# Editing a nanobody against a potassium channel tetramerisation-type BTB domain

The target is a potassium channel tetramerisation-type BTB domain-containing protein from Amniota.

Target sequence: GPVTLNVGGTVYATTLETLTRFPDSMLGAMFRGRPLPPPDPLGRFFIDRDGKAFRYVLNFLRFGRLDLP

Starting nanobody: QVQLVESGGGLVQAGDSLRVSCAGSGFTSSIPAVGWFRQAPGKEREFVASILLFDVTVYADSVRGRFTISRDNAESMMYLQMNSLKPEDTAVYYCAAVSRGLSSVSDYREYDYWGQGTQVTVSS

Predicted structure:
């Protein structure tokens, strides 16, 4: 099912498959773990990082391209 | 302008560990990808590992599980920890960086900035 992230105040929807595509990276390790990190009260997983830049990384995880403005 | 200087290469025995470092002037958290390539005599430069924004790491299959890439943006440093070294890992290791986007993280032709390299030699 979908996974909702709160990255520095910006909300993204994605999947565990996308987040764990590179299982040795920080995001992959975080979401491969059992149990998963606890979500906030709205069911979102918080990442204390710049939310504006995360969009480009998420597209890299999806498609393998890092397309910057 | 980004300038890259590698260090930490040397001669080690098979099974040993070694850490190579890359110091980058102008190396900031805004650099979208930095990575390591290597070149053995008579061979093309091959991808080893890269670290992208949000510490997304990508490894060549031949090194996955043995090598760990990391960076310290505050110190403008990138590292490659190489464990369980094999003679096949013998090469000049190059640090590389991209100031713009990538279509392929493993394609050396997409990296804009390069260091001079550091020699790693693994004897059997």
């Amino acid at each position: 099912g979908p996974v909702t992230l709160n990255v520095g105040g910006t909300v993204y929807a994605t999947t565990l498959e996308t987040l764990t595509r590179f299982p040795d990276s920080m995001l992959g390790a975080m979401f491969r773990g059992r149990p998963l990190p606890p979500p906030d009260p709205l069911g979102r997983f918080f990442i204390d990082r710049d939310g504006k830049a995360f969009r480009y990384v998420l597209n890299f995880l999806r498609f393998g391209r890092l397309d910057l403005p | 302008q980004v300038q890259l200087v590698e260090s930490g290469g040397g001669l080690v025995q098979a099974g040993d560990s070694l850490r190579v470092s890359c110091a980058g002037s102008g190396f900031t958290s805004s650099i979208p990808a930095v990575g390591w390539f290597r070149q053995a005599p008579g061979k093309e430069r091959e991808f080893v590992a890269s670290i992208l924004l949000f510490d997304v790491t990508v490894y060549a299959d031949s090194v996955r599980g043995r090598f760990t890439i990391s960076r310290d943006n505050a110190e403008s440093m990138m590292y490659l920890q190489m464990n369980s070294l094999k003679p096949e890992d013998t090469a000049v290791y190059y640090c590389a960086a991209v100031s713009r986007g990538l279509s392929s993280v493993s394609d050396y032709r997409e990296y804009d900035y390069w260091g001079q390299g550091t020699q790693v030699t693994v004897s059997s």

All structures and binding outcomes here are a model's predictions, and none has been measured.

## CDR2 and the target's helices

Step 1 puts methionine in place of the nanobody's Val56 (numbered sequentially along the chain), which rests against the target's Phe60 and Leu61. The predicted effect is negative compared with the parent sequence, meaning the best design so far, here the starting one. The model cannot place the variant reliably, so there are no new contacts to read. A long, flexible side chain may fit this spot less well than compact valine.

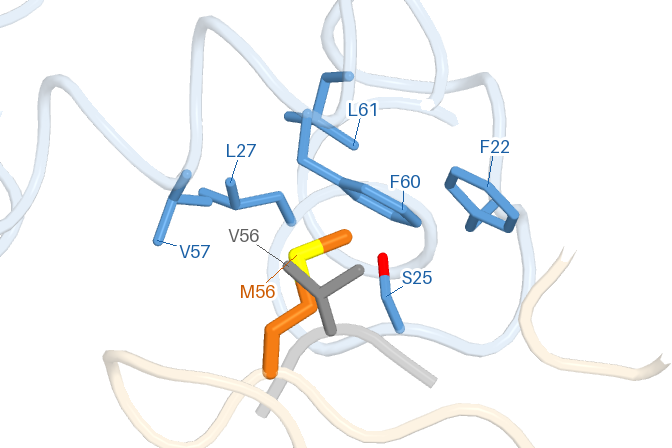
Methionine in place of Val56 near target Phe22, Phe60 and Leu61, with the old side chain gray, the new one orange and target residues blue. In every panel, a dashed line is a polar contact in that particular model; the description keeps to bonds found in a majority of the models.

Step 2 tries glycine in place of the nanobody's Phe54, whose ring sits among the target's Val7, Arg49, Ala53, Val57 and its own Phe54. This edit is predicted to impair binding. No dependable bound structure emerges, but removing the side chain presumably leaves a largely hydrophobic pocket empty.

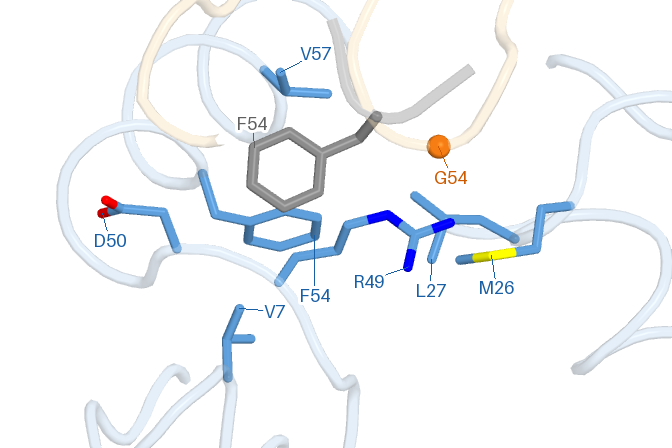
Glycine in place of nanobody Phe54, with target Val7, Arg49, Phe54 and Val57.

Step 3 puts glutamine in place of the same Phe54, again taking the ring from that pocket. The calculation strongly disfavors it, and the binding geometry is uncertain. A polar amide is costly to bury without hydrogen-bond partners, which could make it a poor substitute here.

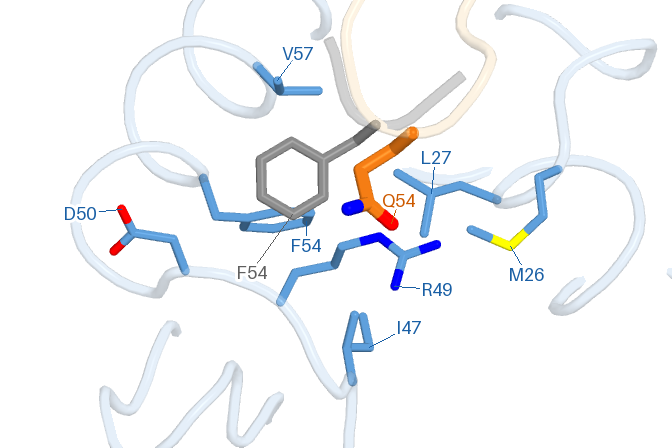
Glutamine in place of nanobody Phe54, with target Met26, Arg49, Phe54 and Val57.

## The rim of the interface

Step 4 uses phenylalanine in place of Tyr59, a CDR2 residue that only grazes the target's Asp24. Predicted binding is essentially unchanged, and the edit is not kept. The new ring makes the same glancing contact, suggesting that the tyrosine hydroxyl contributes little.

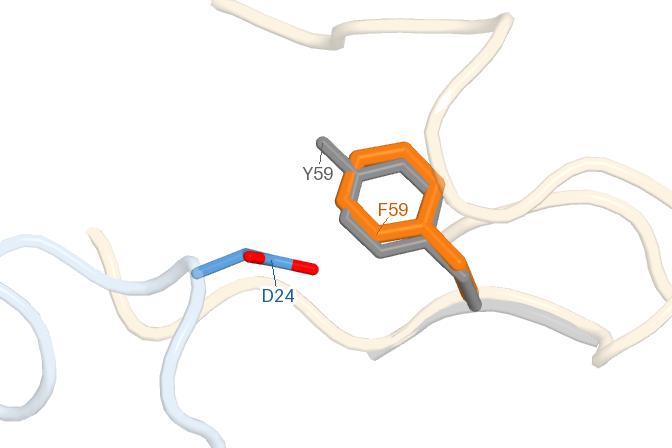
Phenylalanine in place of Tyr59, beside target Asp24.

Step 5 puts arginine in place of Ser103 in CDR3, which lightly brushes the target's Gly64 and Arg65. The predicted effect is neutral, so the parent sequence stays. Arginine is just as loosely engaged with those residues, and probably has room to point into solvent.

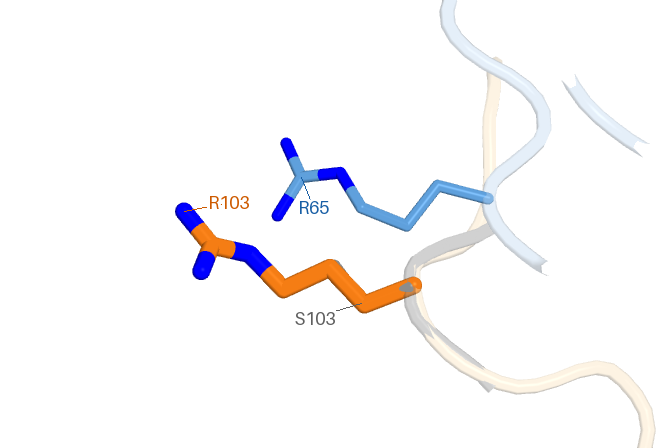
Arginine in place of Ser103, beside target Arg65.

## The pocket around target Val7 and Val57

Step 6 tries isoleucine in place of the nanobody's Phe54, the ring lying against target Val7, Arg49, Ala53, Phe54 and Val57. The variant is predicted to bind far worse, and the model finds no convincing placement for it. Hydrophobicity alone seems insufficient, perhaps because a short, branched side chain cannot fill the space of a flat ring.

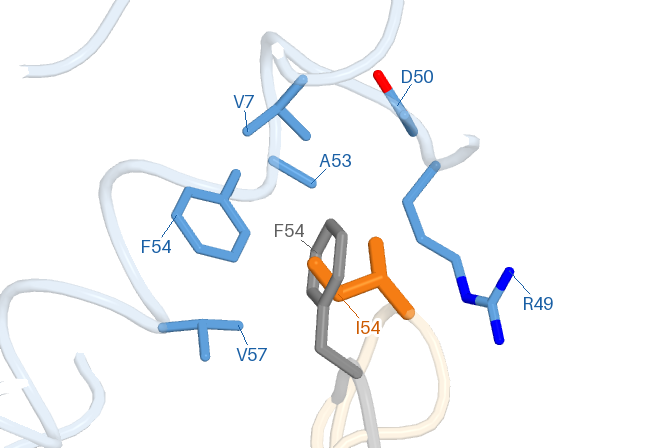
Isoleucine in place of nanobody Phe54, with target Val7, Arg49, Ala53, Phe54 and Val57.

Step 7 combines tyrosine in place of Leu53 with tyrosine in place of Phe54. The nanobody's leucine touches target Val57, and its phenylalanine fills the adjoining pocket. Together the edits are predicted to diminish binding, and the resulting complex is too uncertain to interpret. A buried hydroxyl at 54 or extra bulk at 53 could be responsible, but neither edit is tested alone.

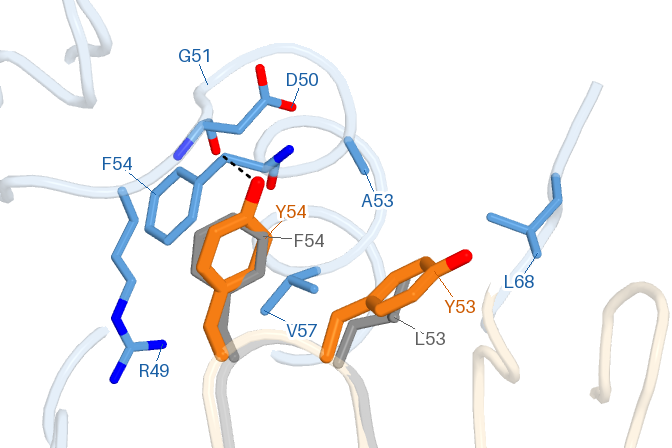
Tyrosines in place of nanobody Leu53 and Phe54, with target Arg49, Phe54, Val57 and Leu68.

## CDR3 and the target loop from Arg65 to Leu68

Step 8 puts arginine in place of Leu102, whose backbone forms a hydrogen bond with that of target Leu66. The edit is predicted to improve binding and becomes part of the parent sequence. Arg102 makes a salt bridge with target Asp67 and lies against target Arg65, despite their shared positive charge. Nanobody Gly101 gains a backbone hydrogen bond with target Leu68, and it is now nanobody Ser103 that pairs with Leu66. In CDR2, Val56 picks up target Phe22 and Ser25. The salt bridge and the rearranged backbone pairing plausibly outweigh the repulsion between the arginines.

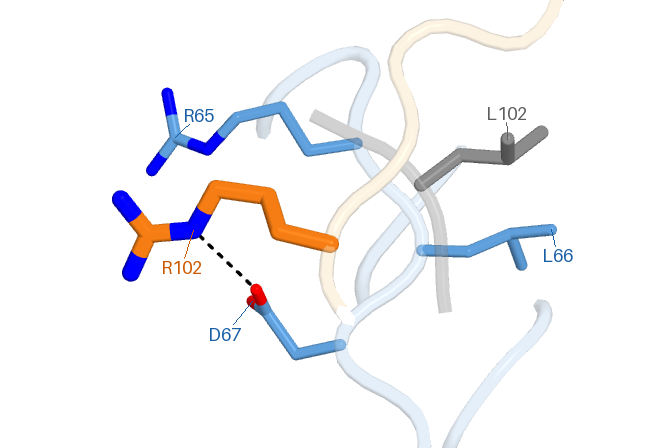
Arginine in place of Leu102 near target Arg65, Leu66 and Asp67, with the old binder overlaid on the new pose.

Step 9 tries valine in place of the new Arg102, which contacts target Arg65 and Asp67. This variant is predicted to bind worse, so arginine stays. Val102 returns to the backbone bond with target Leu66 that leucine made. The salt bridge disappears, as do the nanobody's contacts from Gly101 to target Leu68, Val105 to target Leu66 and Val56 to target Ser25. With both leucine and valine behind arginine, the position appears to prefer a long, positive side chain.

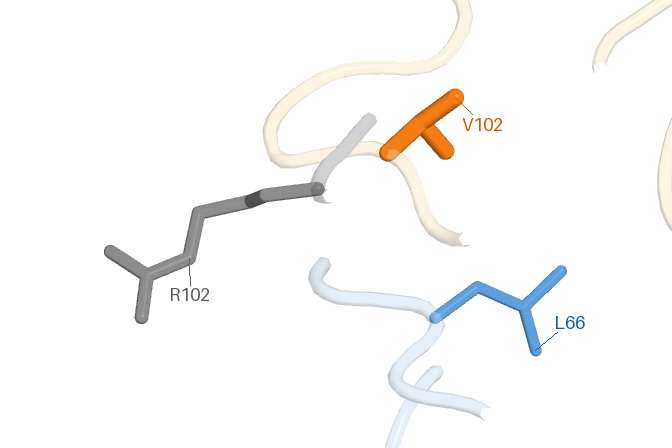
Valine in place of Arg102 near target Leu66, with the old binder overlaid on the new pose.

## Around target Phe22, Phe60 and Leu66

Step 10 puts methionine in place of Val56 in the updated parent sequence, where valine touches target Phe22, Ser25, Phe60 and Leu61. The edit is disfavored by the calculation. Methionine reaches target Leu27 and Val57 but gives up Phe60, while the nanobody's framework Arg64 gains a salt bridge with target Asp24. The extra reach apparently does not make up for a poorer fit.

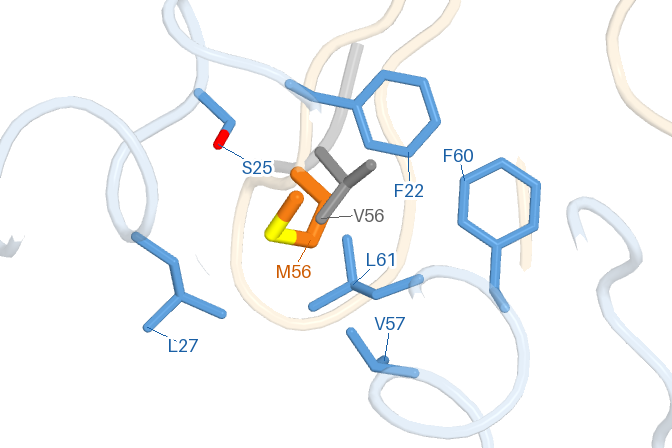
Methionine in place of Val56, among target Phe22, Ser25, Leu27, Val57, Phe60 and Leu61.

Step 11 revisits arginine in place of Ser103, now that the serine's backbone bonds to target Leu66. This time the predicted effect is negative. That bond survives, and nanobody Tyr59 and Arg64 gain contacts with target Asp24, but Val56 loses target Phe22. The contacts give no clear cause. Possibly another positive charge is unwelcome beside nanobody Arg102 and target Arg65, which would explain why the same edit is neutral next to leucine.

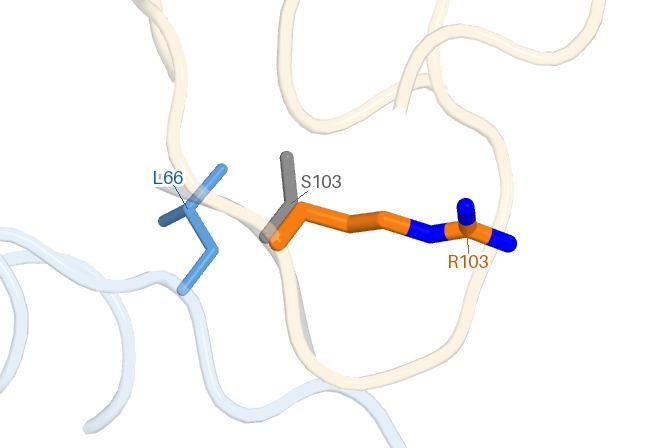
Arginine in place of Ser103, beside target Leu66.

Step 12 uses leucine in place of Val58, which leans on target Phe22 and Phe60. It is predicted to boost binding and is carried forward with Arg102. Leucine keeps the same aromatic partners, while nanobody Val56 lets go of target Ser25. Since no new partner appears, the likely benefit is that a slightly larger side chain covers the rings more snugly.

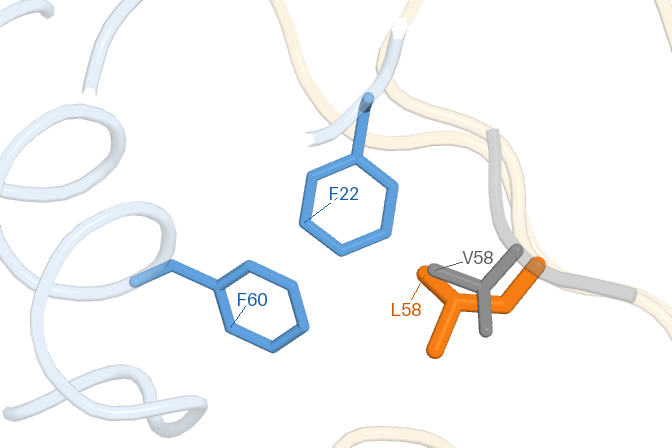
Leucine in place of Val58, with target Phe22 and Phe60.

Step 13 puts isoleucine in place of Leu52, which sits against target Phe60 and Leu66. The predicted effect is strongly negative. Isoleucine retains both partners, but nanobody Phe54 loses its packing and backbone hydrogen bond with target Met26. New CDR2 contacts with target Ala53, Ser25 and Asp24 do not compensate. Moving the branch closer to the backbone may shift the loop and unsettle its neighbors.

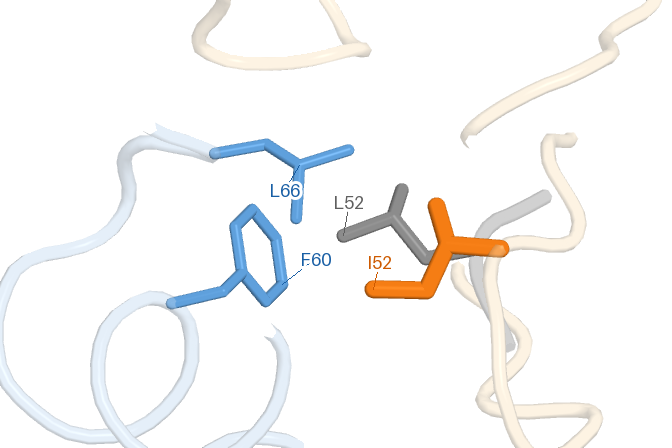
Isoleucine in place of Leu52, with target Phe60 and Leu66.

## CDR2 and the target stretch from Phe22 to Leu27

Step 14 tries glutamate in place of Thr57. This threonine bonds to the backbone of target Ser25 in the starting design, but in the current parent sequence it only skims target Phe22. The edit is predicted to impair binding. Glutamate stays just as peripheral, and nanobody Phe54 loses contact with target Val7. Repulsion from nearby target Asp24 is conceivable, though the contacts do not establish it.

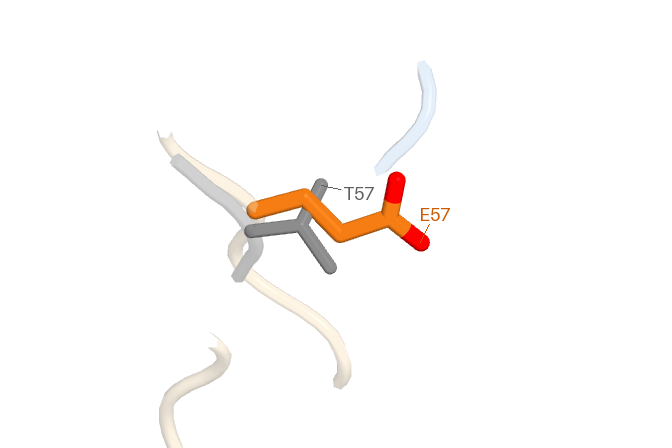
Glutamate in place of Thr57, with no target residue near enough to be drawn.

Step 15 pairs methionine in place of Phe54 with methionine in place of Val56. The nanobody's ring now touches target Val7, Met26, Arg49, Phe54 and Val57, with a backbone bond to Met26, while the valine touches target Phe22, Phe60 and Leu61. The pair is predicted to diminish binding sharply. Met54 loses Val7 and all contact with Met26, and Met56 trades Phe60 for target Ser25 and Val57. Flexible chains probably match these surfaces less well, although this step cannot apportion the loss.

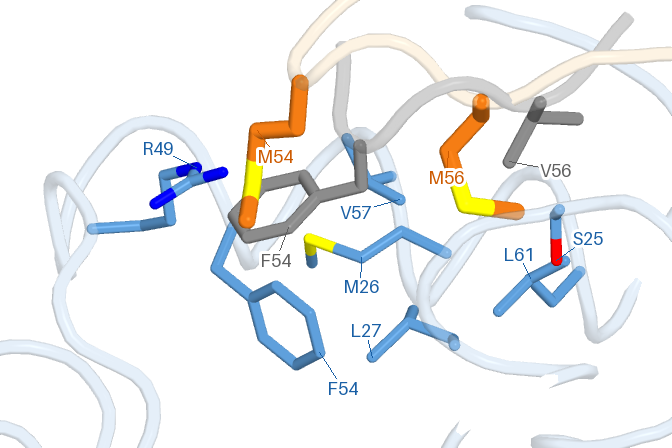
Methionines in place of nanobody Phe54 and Val56, with target Met26, Arg49, Phe54, Val57 and Leu61.

Step 16 puts tryptophan in place of Asp55, which has only faint contact with target Asp24, Ser25 and Met26. The variant is predicted to bind worse. Trp55 packs against target Met26, Ile47 and Arg49, and its backbone forms hydrogen bonds with target Ser25, Met26 and Leu27. However, nanobody Phe54 loses its packing and backbone bond with Met26, so the bulky newcomer seems to gain contacts at its neighbor's expense.

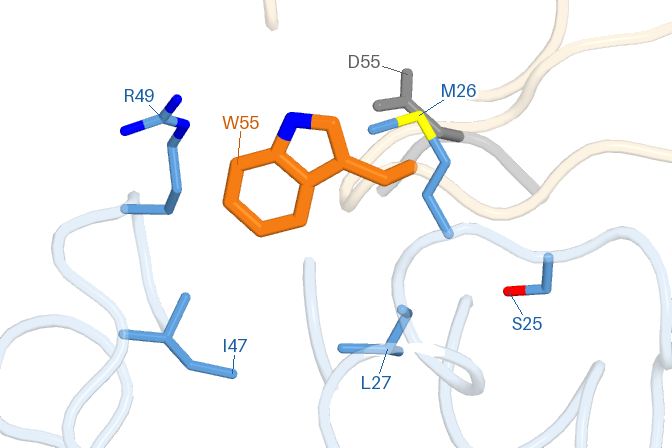
Tryptophan in place of Asp55, with target Ser25, Met26, Leu27, Ile47 and Arg49.

Step 17 tests methionine in place of Val56 alone, with Leu58 present and the valine resting on target Phe22, Phe60 and Leu61. The calculation strongly disfavors it. Methionine keeps those partners and adds target Ser25 and Val57. Meanwhile nanobody Phe54 gains target Ala53 but loses its backbone bond to Met26, and Arg102 stops packing against target Arg65. Because Phe60 is retained here, crowding is a more consistent explanation for methionine's showing than the loss of that contact.

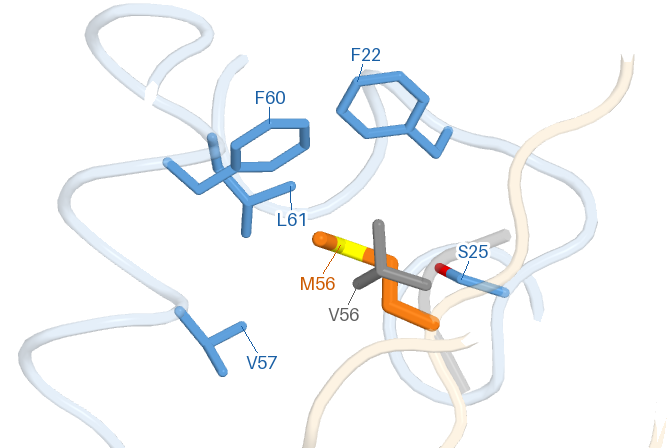
Methionine in place of Val56, with target Phe22, Ser25, Val57, Phe60 and Leu61.

Step 18 combines phenylalanine in place of Thr57, which just brushes target Phe22, with valine in place of Ser106, a CDR3 residue without a consistent target contact. The combination is predicted to improve binding, and both edits are kept. Phe57 only grazes target Phe22 and Asp24, Val106 finds no lasting partner, and nanobody Val56 loses target Leu61. These contacts do not explain the gain, and neither edit can be credited alone.

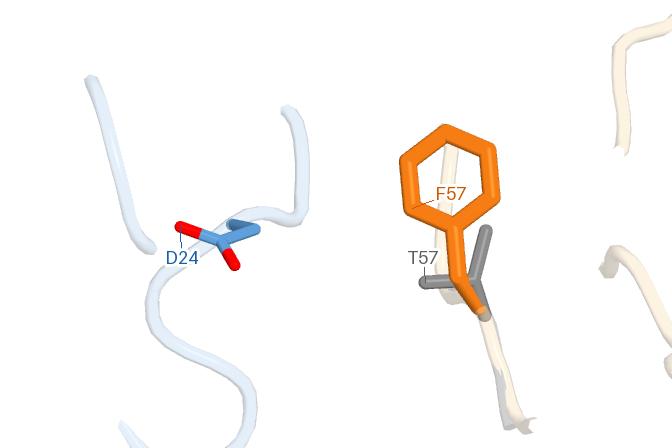
Phenylalanine in place of Thr57, beside target Asp24.

## The whole interface

The best design carries Phe57, Leu58, Arg102 and Val106. It is predicted to bind far better than the starting nanobody, with moderate confidence in the modelled interface.

Final sequence: QVQLVESGGGLVQAGDSLRVSCAGSGFTSSIPAVGWFRQAPGKEREFVASILLFDVFLYADSVRGRFTISRDNAESMMYLQMNSLKPEDTAVYYCAAVSRGRSSVVDYREYDYWGQGTQVTVSS

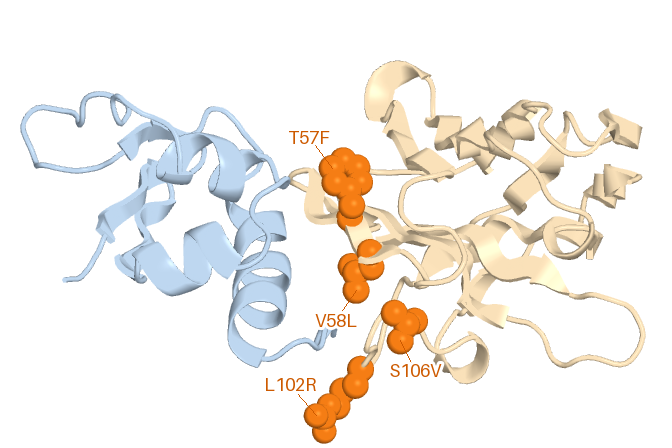
The final complex, with the target pale blue, the nanobody pale orange and side chains that differ from the start as orange spheres.

The predictions favor a closely fitted hydrophobic CDR2. The nanobody's position 54 prefers phenylalanine, with its ring in the pocket of target Val7, Arg49, Phe54 and Val57 and its backbone bonded to target Met26. Leucine at 52 covers target Phe60 and Leu66, while compact valine at 56 and leucine at 58 meet target Phe22 and Phe60.

In CDR3, they favor arginine at 102 reaching target Asp67, flanked by backbone bonds from Gly101 to target Leu68 and from Ser103 to target Leu66. The final model also has nanobody Val105 against target Phe60 and Leu66, and Glu110 in a salt bridge with target Arg65, though no edit tests these. Nanobody Phe57 and Val106 are supported only as a pair.

The calculations argue against replacing the nanobody's Phe54 with glycine, glutamine or isoleucine, and against isoleucine at 52, tryptophan at 55, methionine at 56, glutamate at 57, valine at 102, or arginine at 103 once Arg102 is present. In these predictions, extra contacts are a poor trade when they come with a weaker hold of nanobody Phe54 on target Met26.